# Designing a nanobody against a bacterial four-helix bundle protein

The target was a bacterial four-helix bundle protein.

Target sequence: MKDFRKLNVWQKAHELALEVYGATASFPRDEIYGLTSQIRRACVSIPANIAEGCGGQGDAEFGRFLQIAMGSASELEYHLILARELGFLKEEDSASLNKQVTEVKRMITVLIQRVKRLAVGSQPSTLRSQRSAVAESR

Starting nanobody, numbered sequentially rather than by an antibody scheme: EVQLVESGGGVVQPGGSLRLSCVASRITFRIYTMAWYRQTPGNQRDWLATIASAGATSYADSVKGRFTVSRDNAKNTVYLQMNSLRPEDTALYYCRDSPNDYWGQGTLVTVSS

In silico complex, binder last:
């Protein structure tokens, strides 16, 4: 079991969620159950899924929750584009939030790749492939 | 470009207090999430506290109740009030501009009798 609070990606995702809650506080009241709700749900889902993966059993489960977190980050990215184009976010705030989402996505990608490498490294797939080729041709 | 300058470090006795400051300078630049870290020799930087643009805070368990982070957005400054200091709080203290991953040079805090 991993302590999610020690993961840099979780910390960055948590910070992003705090900034999104602050930035969306001034959105039109008509959006309380619209874009405001959707954007906040997406941003909270990122650190929540990272944390859930840390509470699970093994690297495969961690990798699965990281993929869910990546989906939420992409959804948030779209919501930020929409919020900017609707005029709900100032350009400066939109740029900062987009940079933060991009960094979180990069960090999640690195972790997913590590989890996949660990799973592949535990199997002798190269030896199996070479053995099959030798048996077939020779 | 953001330059972060920490100050307020020094030597204090156990149980004492210090207030650290971190000033973001050089431009009319709005700061967003800011965080405090500390580092002892041979170890990675440990996260201590975070403060968002709108003032929401979070703390590491090791400092919760003893350290308080605050900000003055008009001055582009964040503070770390450190109370009930212990010898294990001896470290180089850094502030960080989290969205941009800028770090200050650090300010040294030494807690010794």
């Amino acid at each position: 079991m991993k302590d999610f609070r020690k993961l840099n990606v979780w910390q960055k995702a948590h910070e992003l969620a705090l900034e999104v809650y602050g930035a969306t506080a001034s959105f039109p009241r008509d959006e309380i159950y619209g874009l405001t709700s959707q954007i906040r749900r997406a941003c909270v889902s990122i650190p929540a899924n990272i944390a859930e993966g840390c509470g699970g059993q093994g690297d495969a489960e961690f990798g699965r929750f990281l993929q869910i977190a990546m989906g939420s980050a992409s959804e948030l990215e779209y919501h930020l584009i929409l919020a900017r184009e609707l005029g709900f976010l100032k350009e400066e705030d939109s740029a900062s939030l987009n940079k933060q989402v991009t960094e979180v996505k990069r960090m999640i990608t690195v972790l997913i790749q590590r989890v996949k490498r660990l799973a592949v490294g535990s199997q002798p797939s190269t030896l199996r492939s070479q053995r099959s080729a030798v048996a077939e041709s020779r | 470009e953001v330059q972060l300058v920490e100050s307020g470090g020094g030597v204090v006795q156990p149980g004492g207090s210090l207030r650290l400051s971190c000033v973001a300078s050089r431009i009319t630049f709005r700061i967003y999430t800011m965080a405090w870290y500390r580092q002892t020799p041979g170890n990675q930087r440990d996260w201590l506290a975070t403060i968002a643009s709108a003032g929401a805070t979070s703390y590491a368990d090791s400092v919760k109740g003893r350290f308080t982070v605050s900000r003055d957005n008009a001055k582009n400054t964040v503070y770390l009030q450190m109370n009930s200091l212990r010898p294990e709080d001896t470290a180089l203290y850094y502030c960080r501009d989290s969205p941009n991953d800028y770090w200050g040079q650090g300010t040294l805090v030494t807690v010794s009798s």

All structures and effects described here came from computational prediction, and none was measured.

## Step 1: N100→D

The CDR3 mutation N100→D was predicted to impair binding severely. The binder's N100 had hydrogen-bonded to target K99, whereas the mutant could not be placed reliably on the target. An aspartate might seem a natural partner for lysine, but it cannot donate hydrogen bonds as an amide does, and it added negative charge beside the binder's D101. Either change may have mattered.

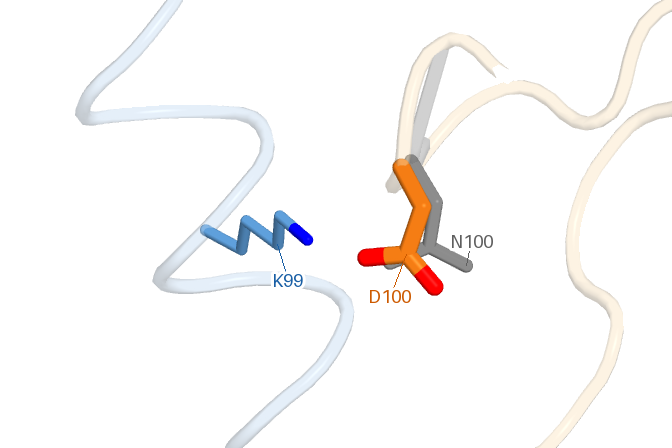
N100→D near target K99, overlaid on the earlier pose, with the old side chain gray, the new one orange and target residues blue. Here and below, any dashes link polar atoms that lie close in one sampled model; some don't hold up in repeat predictions, and the text doesn't count them.

## Step 2: T33→S and N100→D

Combining T33→S in CDR1 with N100→D made predicted binding much weaker than for the starting design. The binder's T33 had packed against target E15 and E19, hydrogen-bonding to E19 through both backbone and side chain. No dependable complex emerged. Because N100→D was already damaging alone, this step revealed little about the serine.

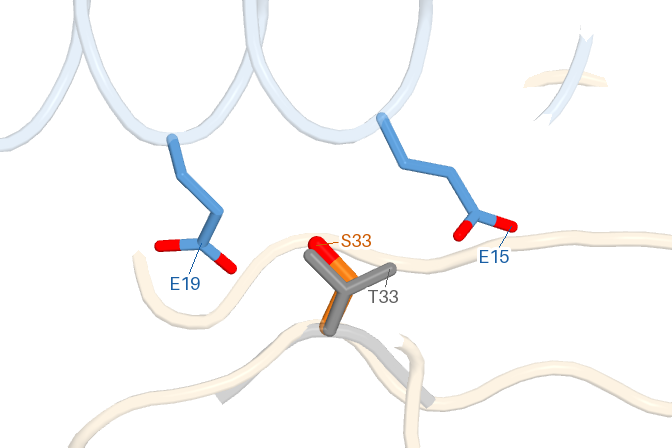
T33→S beside target E15 and E19, overlaid on the earlier pose.

## Step 3: N100→D and D101→N

Together, N100→D and D101→N were predicted to be strongly deleterious. The binder's D101 had formed a salt bridge with target K12 while lying close to the similarly charged E103. The swap preserved the net charge of CDR3, yet the binding mode was uncertain, suggesting that added charge alone did not explain the trouble with D100.

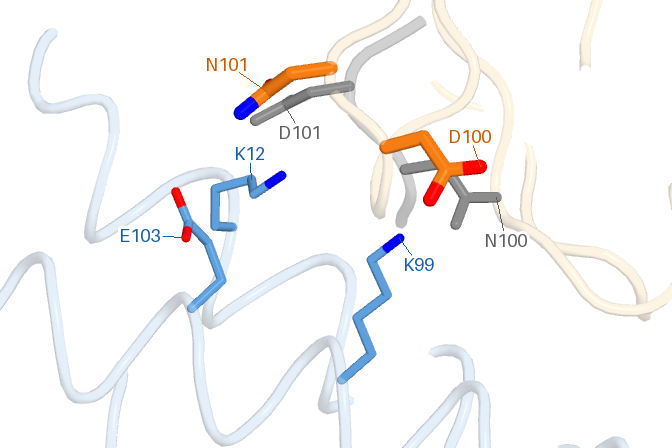
N100→D and D101→N near target K12, K99 and E103, overlaid on the earlier pose.

## Step 4: T33→S

On its own, T33→S was predicted to weaken binding greatly, and it gave no well-defined complex. Serine retains threonine's hydroxyl but lacks its methyl group. That methyl may have supported packing against target E15 and E19, or held the hydroxyl in position for hydrogen bonding.

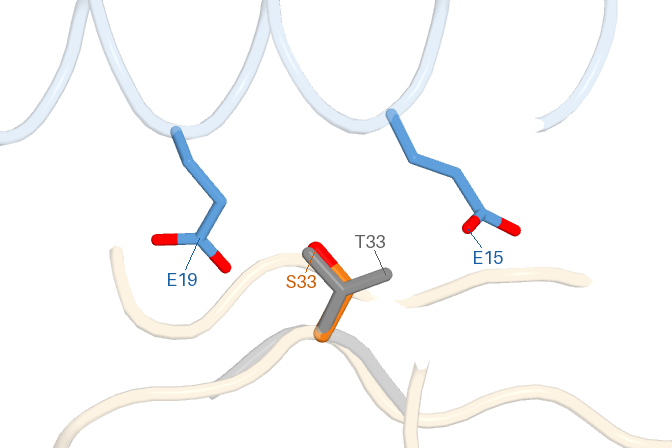
T33→S with target E15 and E19, superimposed on the earlier pose.

## Step 5: Y32→M and S53→G

Predicted binding fell sharply with Y32→M in CDR1 and S53→G in CDR2. The binder's Y32 had packed against target E19, D93 and S96 and hydrogen-bonded to E92 and D93, while its S53 had engaged E19 through backbone and side chain. The mutations removed an aromatic ring and both hydroxyls. With no trustworthy pose, their effects could not be separated.

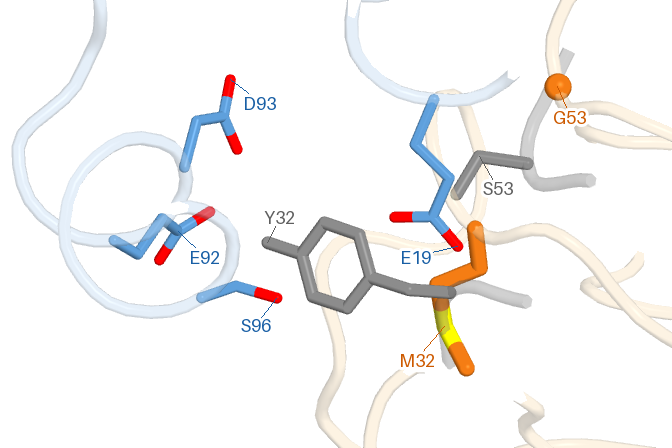
Y32→M and S53→G with target E19, E92, D93 and S96.

## Step 6: N100→F

N100→F was predicted to be highly deleterious. A phenyl side chain could not reproduce the asparagine's hydrogen bond to target K99, and the mutant found no convincing placement. Taken with step 1, this suggested that the position suited a small, neutral, polar residue.

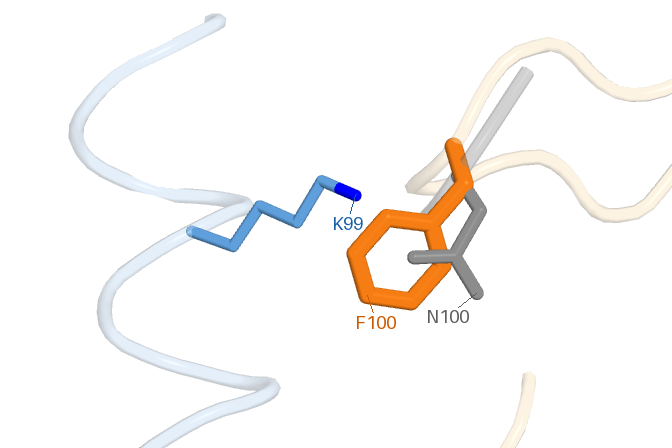
N100→F near target K99, overlaid on the earlier pose.

## Step 7: F29→K

The CDR1 mutation F29→K was predicted to improve binding greatly. The binder's F29 had made no consistent target contact, but K29 packed against target E92. The neighboring R30 gained a backbone hydrogen bond to E92, while the binder's T50 lost its hydrogen bond to target E15. Lysine plausibly suited the acidic surface around E92 and D93, although it formed no salt bridge there. This variant became the running best.

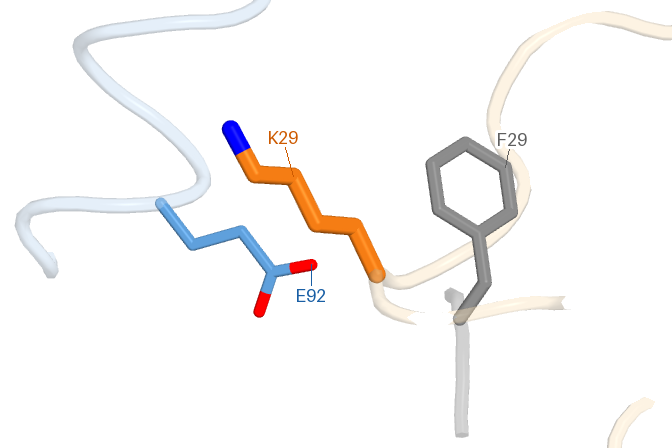
F29→K beside target E92.

## Step 8: Y32→G and D101→V

Against the new running best, Y32→G with D101→V made predicted binding far weaker. Glycine removed the ring that had rested on target E19, D93 and S96, and valine removed the charge that had paired with target K12. Either loss could have accounted for the unresolved binding mode.

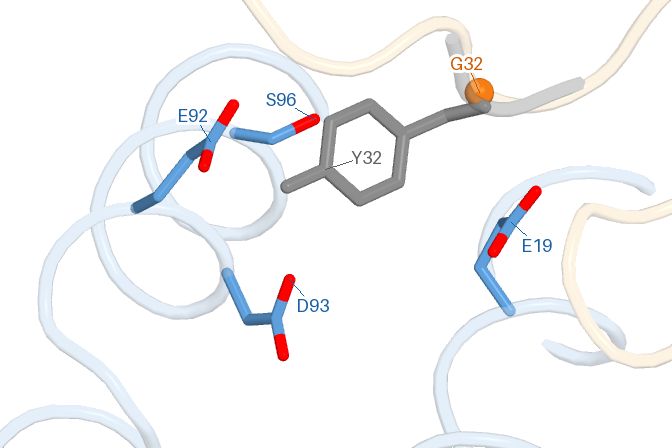
Y32→G near target E19, E92, D93 and S96, overlaid on the earlier pose.

## Step 9: T33→D and T50→I

T33→D with the CDR2 mutation T50→I was predicted to impair binding heavily. Both binder threonines had packed against target E15, and the double mutant had no reliable pose. Aspartate near target E15 and E19 probably introduced repulsion, and isoleucine brought extra hydrophobic bulk to a polar surface, but neither was tested alone.

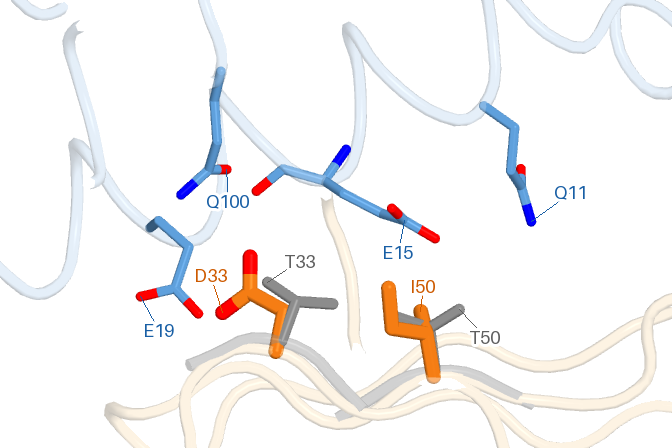
T33→D and T50→I near target Q11, E15, E19 and Q100, overlaid on the earlier pose.

## Step 10: N100→W and D101→Q

The pair N100→W and D101→Q was predicted to be strongly deleterious. The binder's W100 packed against target S96 and K99 but gave up the hydrogen bond to K99. Its Q101 replaced the K12 salt bridge with hydrogen bonds to target K12 and E103.

Elsewhere, binder T50 and R96 gained a hydrogen bond and a salt bridge, respectively, to target E15. Binder T33 lost its packing on target E19, and binder S98 its backbone bond to K12. The outcome fitted a preference for asparagine at position 100, without isolating that cause.

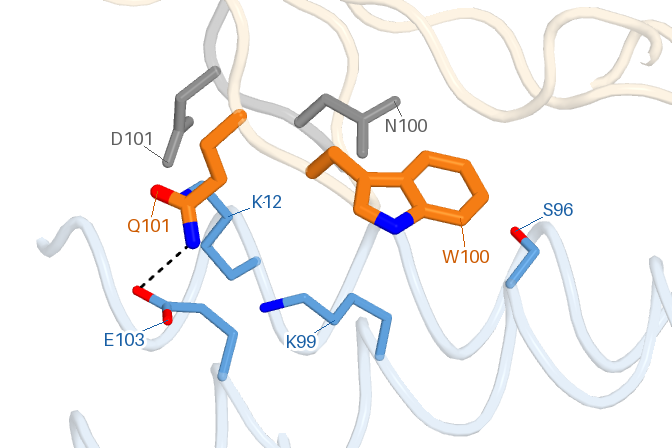
N100→W and D101→Q with target K12, S96, K99 and E103.

## Step 11: A35→D and S53→T

With A35→D in CDR1 and S53→T, predicted binding was much weaker. The binder's A35 had no steady target contact, whereas its S53 had hydrogen-bonded to target E19. A charge at the normally inward-facing position 35 may have disturbed the nanobody, or threonine may have crowded E19. The complex was too uncertain to distinguish these explanations.

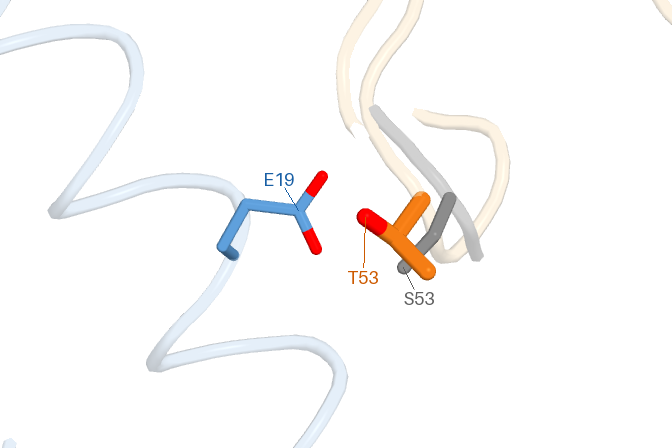
S53→T beside target E19, overlaid on the earlier pose.

## Step 12: R30→N

R30→N in CDR1 was predicted to be roughly neutral. The binder's N30 lost the arginine's salt bridge to target D93, but kept the backbone hydrogen bond to E92 and packed against that residue. The salt bridge therefore appeared replaceable. The running best retained R30.

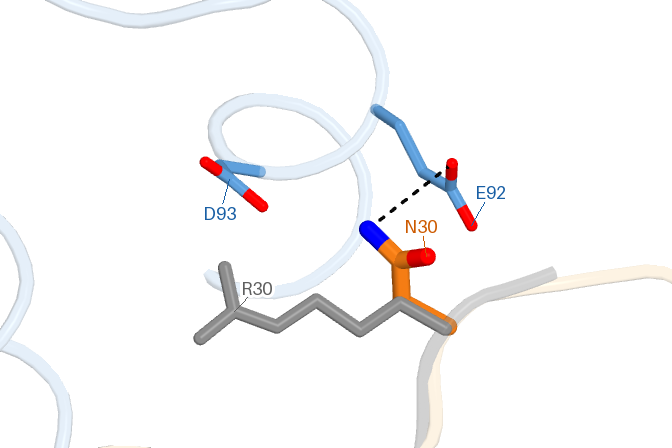
R30→N with target E92 and D93.

## Step 13: Y32→H

Y32→H was predicted to impair binding substantially. The smaller ring packed against target E92 and S96 but no longer reached E19 or D93. Binder R30 gained a salt bridge to target E92 and binder S58 a hydrogen bond to H14, while binder D101 lost its salt bridge to K12. These scattered changes suggested that ring size influenced how the whole nanobody sat.

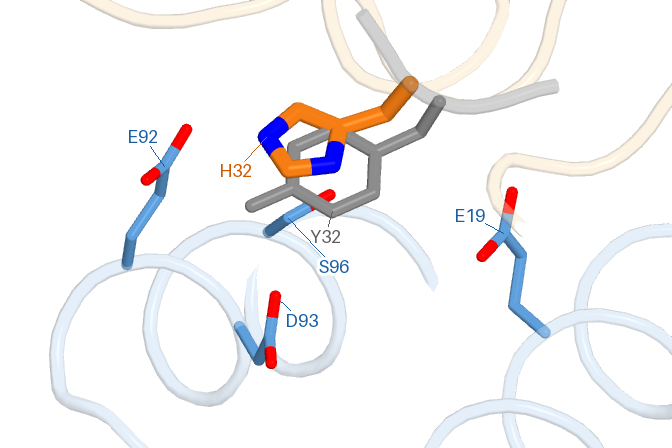
Y32→H with target E19, E92, D93 and S96.

## Step 14: A54→T

Predicted binding dropped steeply with the CDR2 mutation A54→T. The binder's alanine had only grazed target G22, whereas threonine packed against it. The added contact did not explain the loss, although a branched side chain may have fitted poorly so close to the helix backbone.

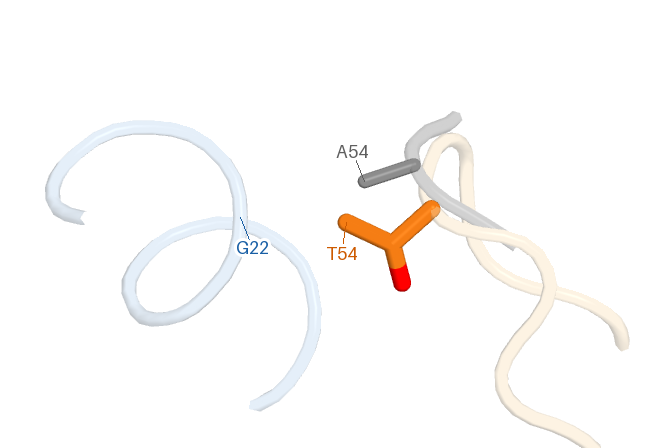
A54→T beside target G22.

## Step 15: Y32→W and D101→N

Y32→W together with D101→N was predicted to be beneficial. The binder's W32 only brushed target E19, while the adjacent I31 now packed against E19 and D93. Binder N101 hydrogen-bonded to both target K12 and E103, exchanging a salt bridge for relief from a like-charge pairing.

There were apparent costs: binder K29 left target E92, binder T33 lost its packing and backbone bond to E19, and binder R30 approached the positive target K90. Tryptophan may have reshaped CDR1 and the amide may have suited its mixed-charge surroundings, but neither mutation could be credited alone. Both were kept.

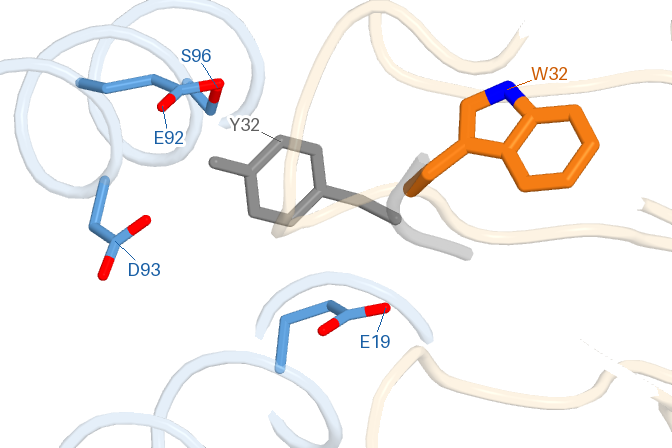
Y32→W with target E19, E92, D93 and S96.

## The final design

The best design carried F29→K, Y32→W and D101→N. Its predicted binding was far stronger than that of the starting nanobody, and its interface was modelled with moderate confidence.

Final sequence: EVQLVESGGGVVQPGGSLRLSCVASRITKRIWTMAWYRQTPGNQRDWLATIASAGATSYADSVKGRFTVSRDNAKNTVYLQMNSLRPEDTALYYCRDSPNNYWGQGTLVTVSS

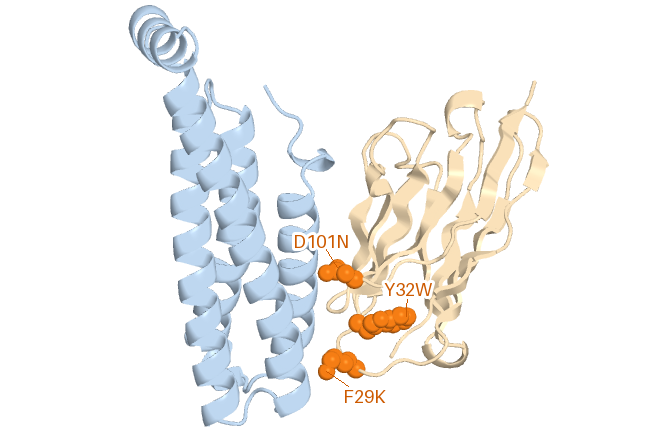
The final complex, with the target pale blue, the binder pale orange and side chains differing from the start shown as orange spheres.

## What the predictions favored

Target E15 and E19 were met by small hydroxyl-bearing binder residues: T33, T50, S53 and S98, supported by a salt bridge from R96 to E15. Binder W47 packed against target W10 and Q11, A52 against L18, and I31 against E19, D93, S96 and L97.

Near the acidic target E92 and D93, the predictions favored lysine over phenylalanine at binder position 29 and accepted arginine or asparagine at 30. Position 32 fared best with a large aromatic residue, even with little direct contact. In CDR3, they favored N100 facing target K99 and, alongside W32, a neutral N101 between target K12 and E103.

The changes to avoid were aspartate or aromatic residues at binder position 100, trimming T33 to serine, shrinking the ring at 32, and enlarging A54 to threonine opposite target G22.